# Mutating a minibinder against a Shewanella methyltransferase

The binder covers an exposed strand of its target, the turn and strand that follow it, and one face of a nearby helix. The target is methylated-DNA--protein-cysteine methyltransferase from Shewanella. The 66-residue binder pairs its first strand with the exposed strand, rests its second strand against the target helix, and lays its second helix over the turn.

Target sequence: MSTTELILGNNPVAMASKSLATATGTLWLTASEKGLCSLRPIAPEKAYPAIETAAFAEAERWLQLAAEQLAQYFAGERQQFSVPLAPQGTAFQQAVWQQLLQIPFGQTASYGELAASMGKPTAARAVGAANGANKIAIIIPCHRVIGKQGSLTGYAWGLKMKQQLLTIEQS

Starting binder: SKRRQEIIIPVGPNMSPEKKKRLEKLIKRAEKLGVDVDVIELPNMSEEAWEKVFESVEKLLDKLEQ

The two are predicted to dock like this:
């Protein structure tokens, strides 16, 4: 069973973008030659003109792969992703995002459980901040972090979208 | 060079004439707004999923036209 890789360290800036129509709205993706850099329901502010380089071609390949996998996810055909992920972030943010990737499709976790799994059980607030700073919605599953009694606590893109994603994952 | 925006629209198989007409109208509308459409086919996409996708594209294009 193939799972996506989160590339740690200093990742390059995105050089290409693409969008995907979904049942939740339009999602905008950006990528570098190393993998997907961001996935958000908000269009990027920067323009990404086409460039005739091998690096740009590789970034375009990651965008296409991610868009196809996301379309399959929304159609109920895919539960796991394999596109490489290369988001910029601090070492702590990347560590939290890597722990998020361990939450299986259809399951949820609390911030306290994530902090404990990282060996930092007293860092739940900092884990929550890093979860909210997630650059790659859905594929890095920050929507799977919920409150102690199942309450929908915070989501960078609104609780409606969080609820929609959790509903997809319960079927 | 002039950059055009791209959007991928997933569709299911065996599209009815009504859906083909709606998709064609969306493509023409997007092209006028500088948005290139790439259509991909998903073999198991439900009718309800198609409707929601088309609705989301229409909302995006409405926003771009204002």
């Amino acid at each position: 069973m193939s799972t996506t890789e989160l590339i740690l360290g200093n990742n390059p800036v995105a050089m290409a973008s693409k969008s995907l129509a979904t049942a939740t709205g339009t999602l905008w993706l950006t990528a570098s030659e190393k993998g997907l850099c961001s996935l958000r329901p908000i269009a990027p502010e920067k323009a990404y003109p086409a460039i005739e380089t091998a690096a740009f071609a590789e970034a375009e390949r990651w965008l296409q792969l991610a868009a196809e996998q996301l379309a399959q996810y929304f159609a109920g055909e895919r539960q796991q992703f394999s596109v490489p992920l290369a988001p910029q972030g601090t070492a702590f943010q990347q560590a939290v995002w890597q722990q998020l990737l361990q939450i299986p499709f259809g399951q949820t976790a609390s911030y306290g459980e994530l902090a404990a799994s990282m060996g930092k059980p007293t860092a739940a607030r900092a884990v929550g901040a890093a979860n909210g700073a997630n650059k790659i919605a859905i594929i890095i599953p920050c929507h799977r972090v919920i409150g102690k009694q199942g309450s929908l606590t915070g989501y960078a893109w609104g609780l409606k979208m969080k609820q929609q994603l959790l509903t997809i994952e319960q079927s | 060079s002039k950059r055009r925006q791209e959007i991928i629209i997933p569709v299911g198989p065996n599209m009815s004439p009504e859906k083909k007409k709606r998709l064609e109208k969306l493509i023409k509308r997007a092209e006028k707004l500088g948005v290139d459409v790439d259509v991909i086919e998903l073999p198991n996409m439900s009718e309800e999923a198609w409707e929601k996708v088309f609705e989301s594209v229409e909302k995006l294009l409405d926003k771009l036209e204002q």

Every structure here is predicted, and every change in binding is a model's estimate rather than a measurement. Each round mutates the parent, meaning the best binder so far.

## Round 1: I7V/L42T/N44T/S56V

Binder I7 lies against target S19 and A21, and L42 against target A71. Binder N44 and S56 hydrogen-bond to target E77 and the T22 backbone, respectively. What happens when all four become valine or threonine?

The variant ranks far lower and cannot be placed reliably on the target. Shorter side chains at 7 and 42 may lose packing, while valine may crowd position 56.

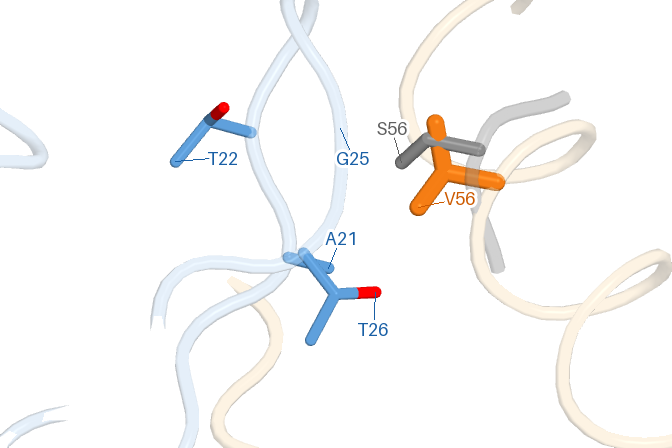
S56V near target A21, T22, G25 and T26, with the old side chain gray, the new one orange and target residues blue. These views use one predicted model apiece and draw its polar contacts as dashes; some don't hold up in repeat predictions, and the text doesn't count them.

## Round 2: R3P/I40L/K52L/L60V

Binder R3 touches target A47, I40 meets target E68, K52 covers target A23, and L60 rests on target T26 and W28. How does the design fare with two fewer charges and two reshaped hydrophobic residues?

It is expected to be a stronger binder and becomes the parent. All four positions keep their partners. Binder S56 gains hydrogen bonds to target T26, and N44 gains one to target E77, although some packing on target A21 and A71 is lost. Leucine plausibly suits the target's nonpolar A23 better than lysine, but no single mutation can take the credit.

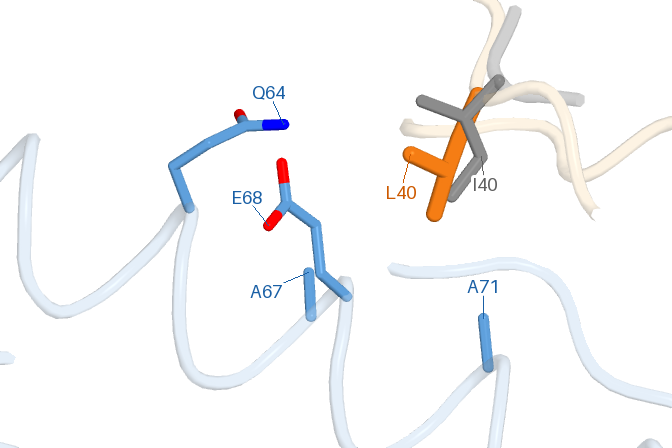
I40L beside target Q64, A67, E68 and A71.

## Round 3: P3F/D38L/L40Y/L52V

On the binder's second strand, D38 grazes target Q64 and L40 contacts target E68. Binder P3 and L52 touch target A47 and A23. What comes of adding two aromatic rings, removing a charge and shortening residue 52?

The design ranks far lower, with no dependable docking. Tyrosine may be too bulky against the target helix, or valine too short to cover target A23.

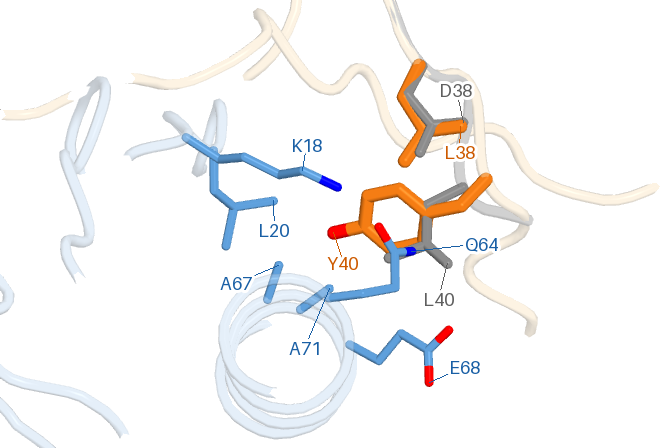
L40Y and D38L, overlaid on the parent's pose, near target Q64, A67, E68 and A71.

## Round 4: E6R/I7H/P10I/V60A

Binder E6 forms a salt bridge with target K18 and backbone hydrogen bonds with target S19. Binder I7 and P10 touch target S19 and A21, and V60 meets target T26 and W28. What if the first strand is rewritten and residue 60 trimmed?

A much weaker binder is expected, and its position is uncertain. Three changes along one strand could disturb its pairing, while alanine offers the target's W28 less surface.

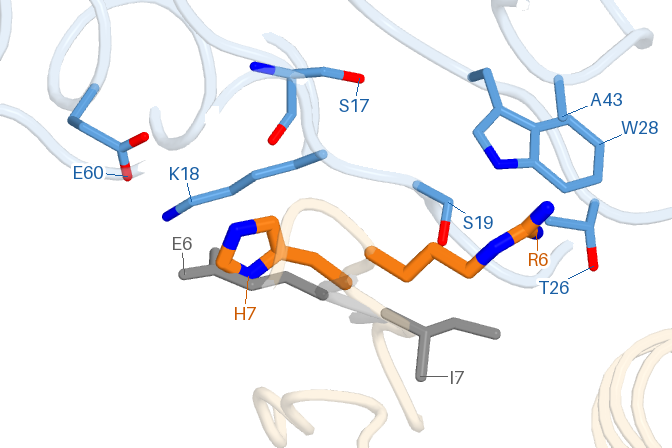
E6R and I7H, overlaid on the parent's pose, near target K18, S19 and E60.

## Round 5: I7H/I27E/N44K

Binder I7 touches target S19, N44 hydrogen-bonds to target E77, and I27, in the binder's first helix, has no lasting target contact. How do histidine and two charged residues fit?

This combination ranks far lower and yields no convincing complex. Replacing two isoleucines with polar residues may weaken the binder's own fold.

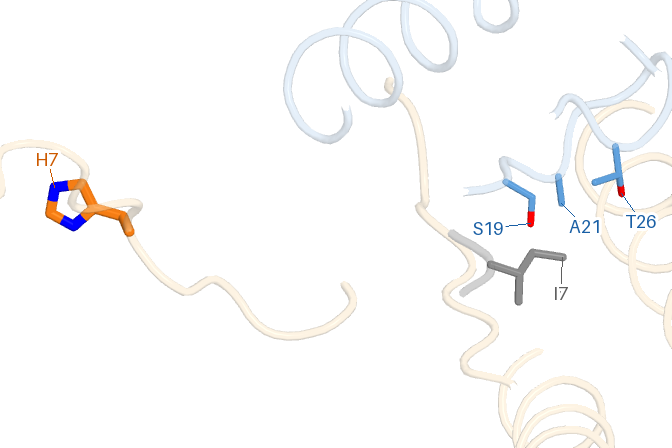
I7H, overlaid on the parent's pose, near target S19, A21 and T26.

## Round 6: E6R

Binder E6 pairs with the target's positive K18 but also sits near the target's negative E60. What does reversing its charge do?

The ranking is about the same, and the parent stays. Binder R6 forms a salt bridge with target E60 and a hydrogen bond to the target's S17 backbone, while keeping the bonds to target S19. It now faces a like charge in target K18, so one mix of attraction and repulsion seems to replace another.

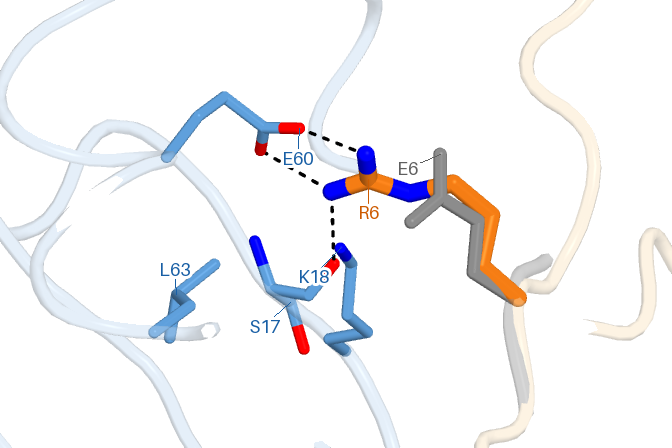
E6R among target S17, K18, E60 and L63.

## Round 7: Q5A/P10I/D38E/L42T

Binder P10 sits on target A21 and L42 on target A71. Binder D38 only brushes target Q64, and Q5 has no regular partner. Where does changing all four leave the design?

It ranks far below the parent, without a trustworthy binding arrangement. P10I and L42T have each appeared in an earlier losing set, so their nonpolar contacts may matter, though neither is isolated.

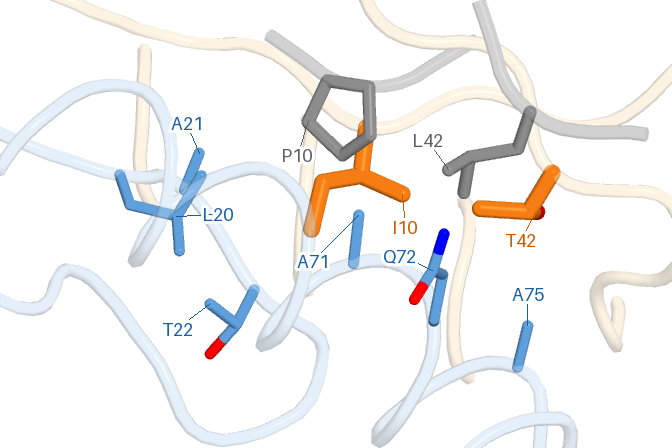
P10I and L42T near target L20, A21, A71 and A75.

## Round 8: P10D/L40I/S56D

Binder P10 contacts target A21, L40 contacts target E68, and S56 lies against target G25 while hydrogen-bonding to target T26. What follows from two aspartates and a return to isoleucine at 40?

The variant is expected to be a far weaker binder, and no clear docking emerges. The starting design docks with I40, so suspicion falls on the aspartates, whose charges would be costly to bury.

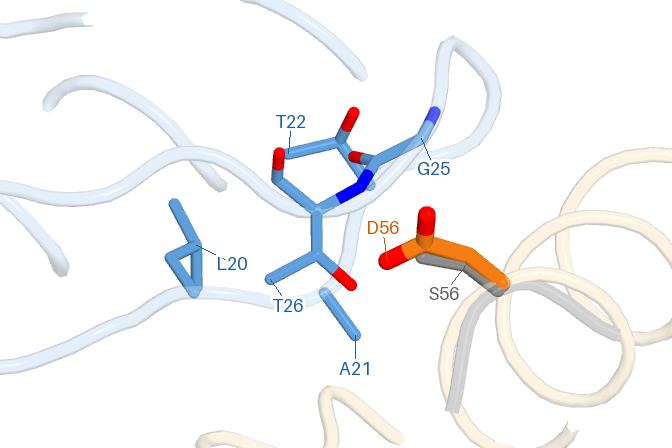
S56D, overlaid on the parent's pose, near target A21, T22, G25 and T26.

## Round 9: S56A

Binder S56 touches target G25 and hydrogen-bonds to both the backbone and side chain of target T26. What is its hydroxyl worth?

Without it the design ranks higher, and S56A is carried forward. Binder A56 still touches target G25 and bonds to target T26 through its backbone, while binder V53 regains contact with target A21. Alanine favors helices and is easier to bury, which may outweigh the lost hydrogen bonding.

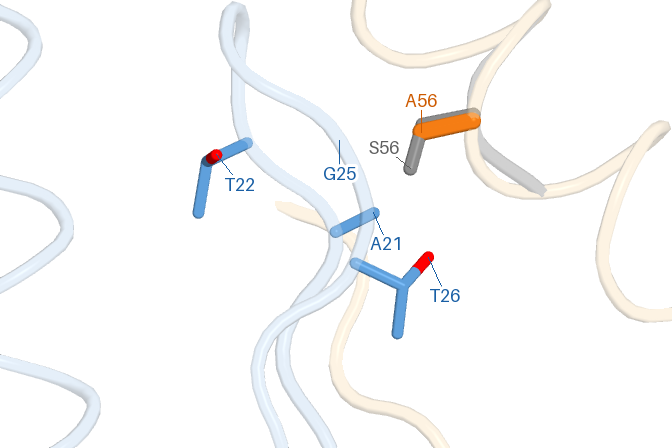
S56A beside target A21, T22, G25 and T26.

## Round 10: E6R/I7T/V11P

In the binder's first strand, E6 engages target K18 and S19, I7 touches target S19, and V11 has no consistent target contact. How does the charge reversal behave alongside threonine and proline?

The trio ranks far lower, with no reliable placement. E6R alone changes little in round 6, which points toward the other two. Proline removes a backbone hydrogen-bond donor, and threonine makes position 7 more polar.

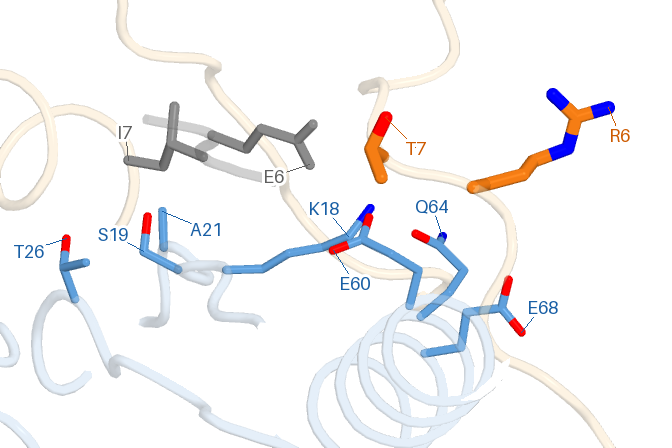
E6R and I7T, overlaid on the parent's pose, near target K18, S19, A21 and E60.

## Round 11: E6S/P43A/V53T/V60I

Binder E6 pairs with target K18, and P43 leans on target E77. In the binder's second helix, V53 covers target A21 and T22, and V60 covers target T26 and W28. What do these four substitutions add up to?

They give a design expected to bind much more weakly, with its orientation unresolved. Serine cannot form a salt bridge, and threonine brings a hydroxyl into a packed site; either could contribute.

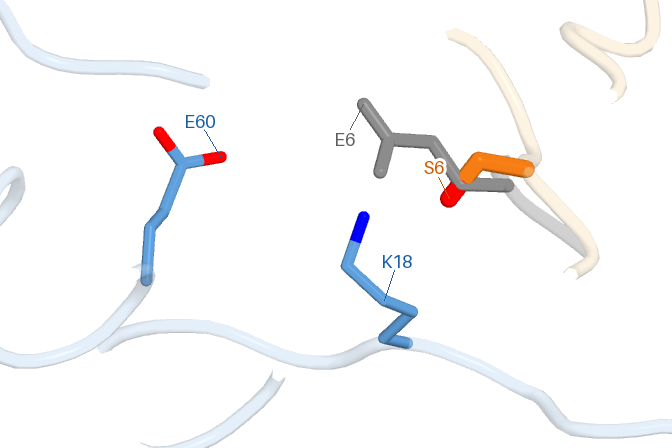
E6S near target K18 and E60.

## Round 12: I8P/L52A/V53I

Binder I8 touches target L20 and makes backbone hydrogen bonds with target S19 and A21. Binder L52 and V53 cover target A21 through A23. What happens with proline in the strand and a reshaped helix face?

The result ranks far lower and lacks a credible bound structure. Proline is the likeliest cause, since it has no amide hydrogen for strand pairing, though the helix mutations may add to the loss.

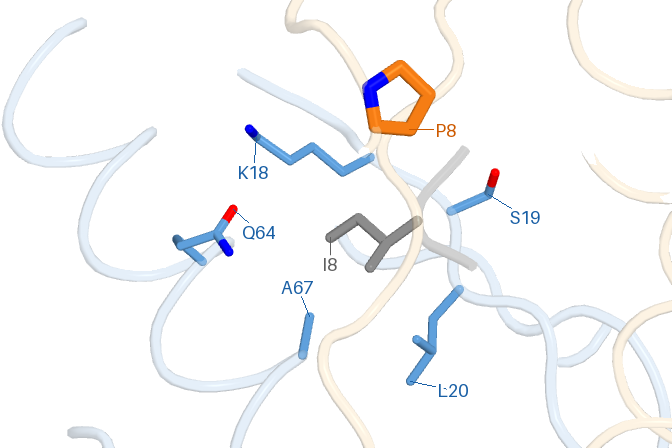
I8P, overlaid on the parent's pose, near target K18, S19 and L20.

## Round 13: L40F/N44L/V60E

Binder L40 meets target E68, N44 hydrogen-bonds to target E77, and V60 rests on target T26 and W28. How does the interface take a ring, a leucine and a negative charge?

A far weaker binder is predicted, with no settled position on the target. Glutamate probably suits the target's W28 poorly, and phenylalanine may crowd the target helix.

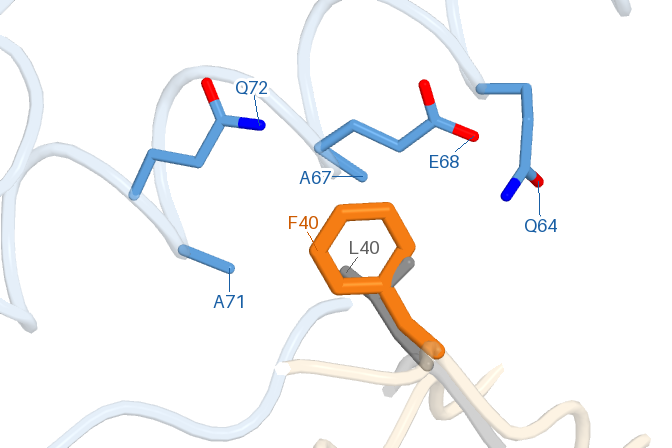
L40F, overlaid on the parent's pose, near target Q64, A67, E68 and A71.

## Round 14: V60Q

Binder V60 presents a compact nonpolar surface to target T26 and W28. How does a longer, neutral, polar side chain compare?

It ranks lower, so valine stays. Binder Q60 still touches target W28 and adds hydrogen bonds to target S19 and T26. These apparently fail to repay the cost of taking a flexible amide out of water and losing valine's packing.

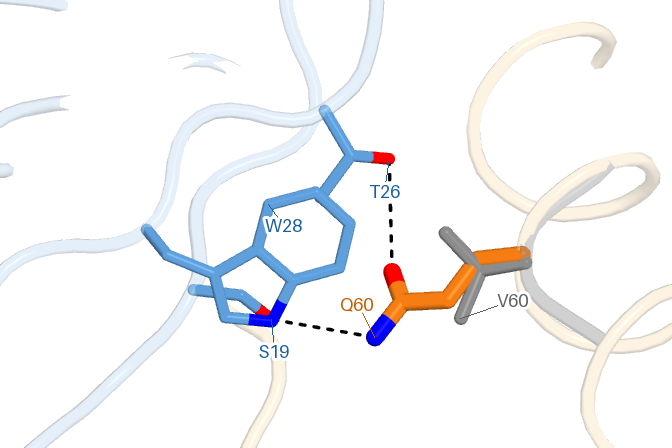
V60Q beside target S19, T26 and W28.

## Round 15: E6P/P43L/V53L/A56Y

Binder E6 bonds through its backbone to target S19, and P43 touches target E77. Binder V53 meets target A21 and T22, and A56 sits against target G25. What results from a strand proline and three larger side chains?

The design falls far lower in rank and cannot be docked with confidence. Proline may interrupt strand pairing, and tyrosine probably needs more room than the target's turn allows.

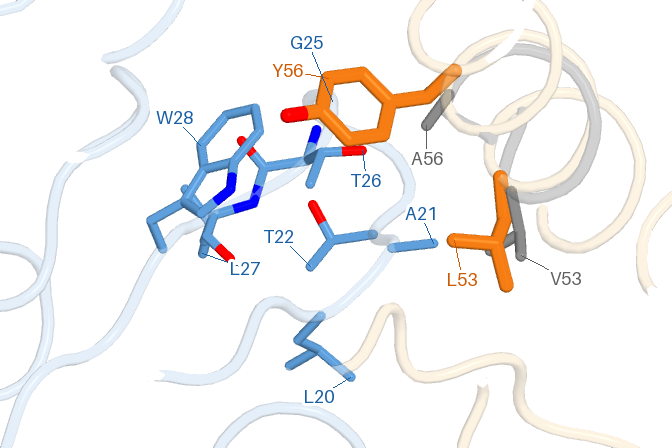
A56Y and V53L, overlaid on the parent's pose, near target A21, T22, G25 and T26.

## Round 16: R4G/N44K/V57A

Binder R4 has no stable target contact, N44 hydrogen-bonds to target E77, and V57 just reaches target A21 and T26. What do these peripheral mutations do?

The variant is expected to be a stronger binder and becomes the parent. Binder G4 remains free of steady contacts, A57 stays marginal, and K44 only skims target E77. Elsewhere, binder A56 gains contact with target A21 and I8 with target K18, while binder I7 leaves target S19. A smaller residue 57 might let the helix settle closer, but the mutated residues' own contacts do not explain the gain.

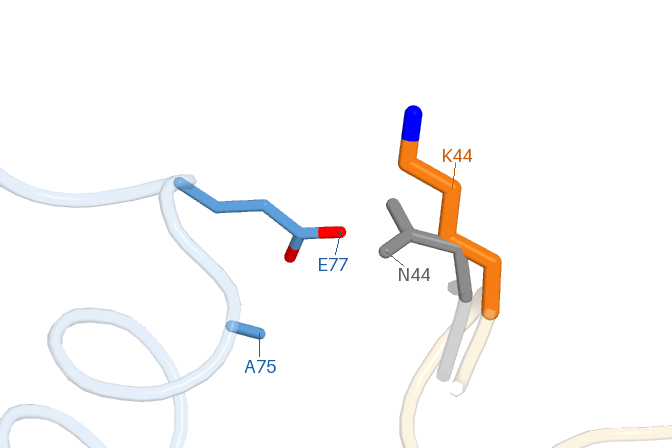
N44K near target A75 and E77.

## Round 17: E6T/L40I/K44E/L52Y

Binder E6 forms its salt bridge with target K18, L40 touches target E68, K44 grazes target E77, and L52 covers target A23. What if one charge is removed, another reversed and two leucines replaced?

The design ranks far lower, although it still docks. Binder T6 keeps the backbone bonds but has no salt bridge, I40 touches target A67 and E68, and Y52 stays on target A23. The missing ion pair may contribute, as may placing binder E44 near the target's acidic E77.

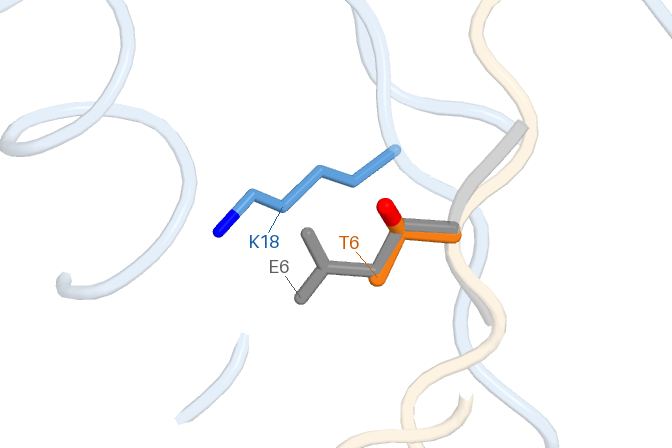
E6T beside target K18.

## Round 18: E6F/I8Y/L40V/A57E

Binder E6 and I8 pair with the target strand and contact target K18, with I8 also touching target L20. Binder L40 meets target E68, and A57 lightly brushes target A21 and T26. How do two aromatics, a valine and a glutamate fare?

Much weaker binding is expected, and no reliable complex forms in the model. The rings may crowd the paired strands, and position 6 again loses its charge.

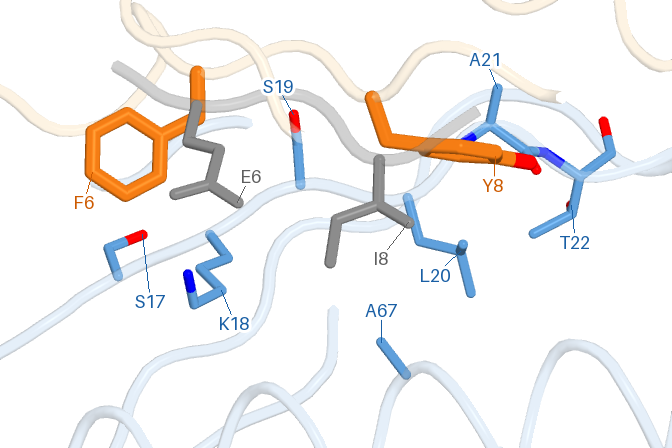
I8Y and E6F, overlaid on the parent's pose, near target K18, S19, L20 and A21.

## What this target wants from a binder

The best design is that of round 16, carrying R3P/R4G/I40L/N44K/K52L/S56A/V57A/L60V. It ranks far higher than the start, and its interface is predicted with confidence.

Final binder: SKPGQEIIIPVGPNMSPEKKKRLEKLIKRAEKLGVDVDVLELPKMSEEAWELVFEAAEKVLDKLEQ

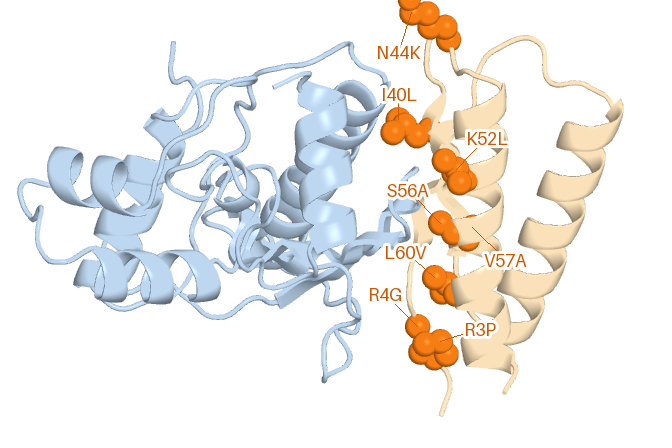
The final complex, with the target pale blue, the binder pale orange and side chains that differ from the start as orange spheres.

The predictions favor a binder strand whose backbone pairs with target S19 and A21 through positions 6 and 8. Binder I8 and P10 add nonpolar packing around target L20. Position 6 accepts glutamate or arginine, apparently because target K18 and E60 each offer a salt bridge.

Over the target's turn, the favored helix face is compact and nonpolar: binder L52 on target A23, V53 on target A21 and T22, A56 against target G25, and V60 on target T26 and W28. Single mutations give the clearest evidence here, with alanine outranking serine at 56 and valine outranking glutamine at 60 despite offering fewer hydrogen bonds. On the other flank, binder L40, L42 and P43 cover target E68, A71 and E77.

The predictions argue against proline at binder positions 6 or 8, polar residues at 7, aromatics at 8 or 40, bulk or charge at 56, and charge at 60. These warnings are less certain, because each rests on several mutations made together.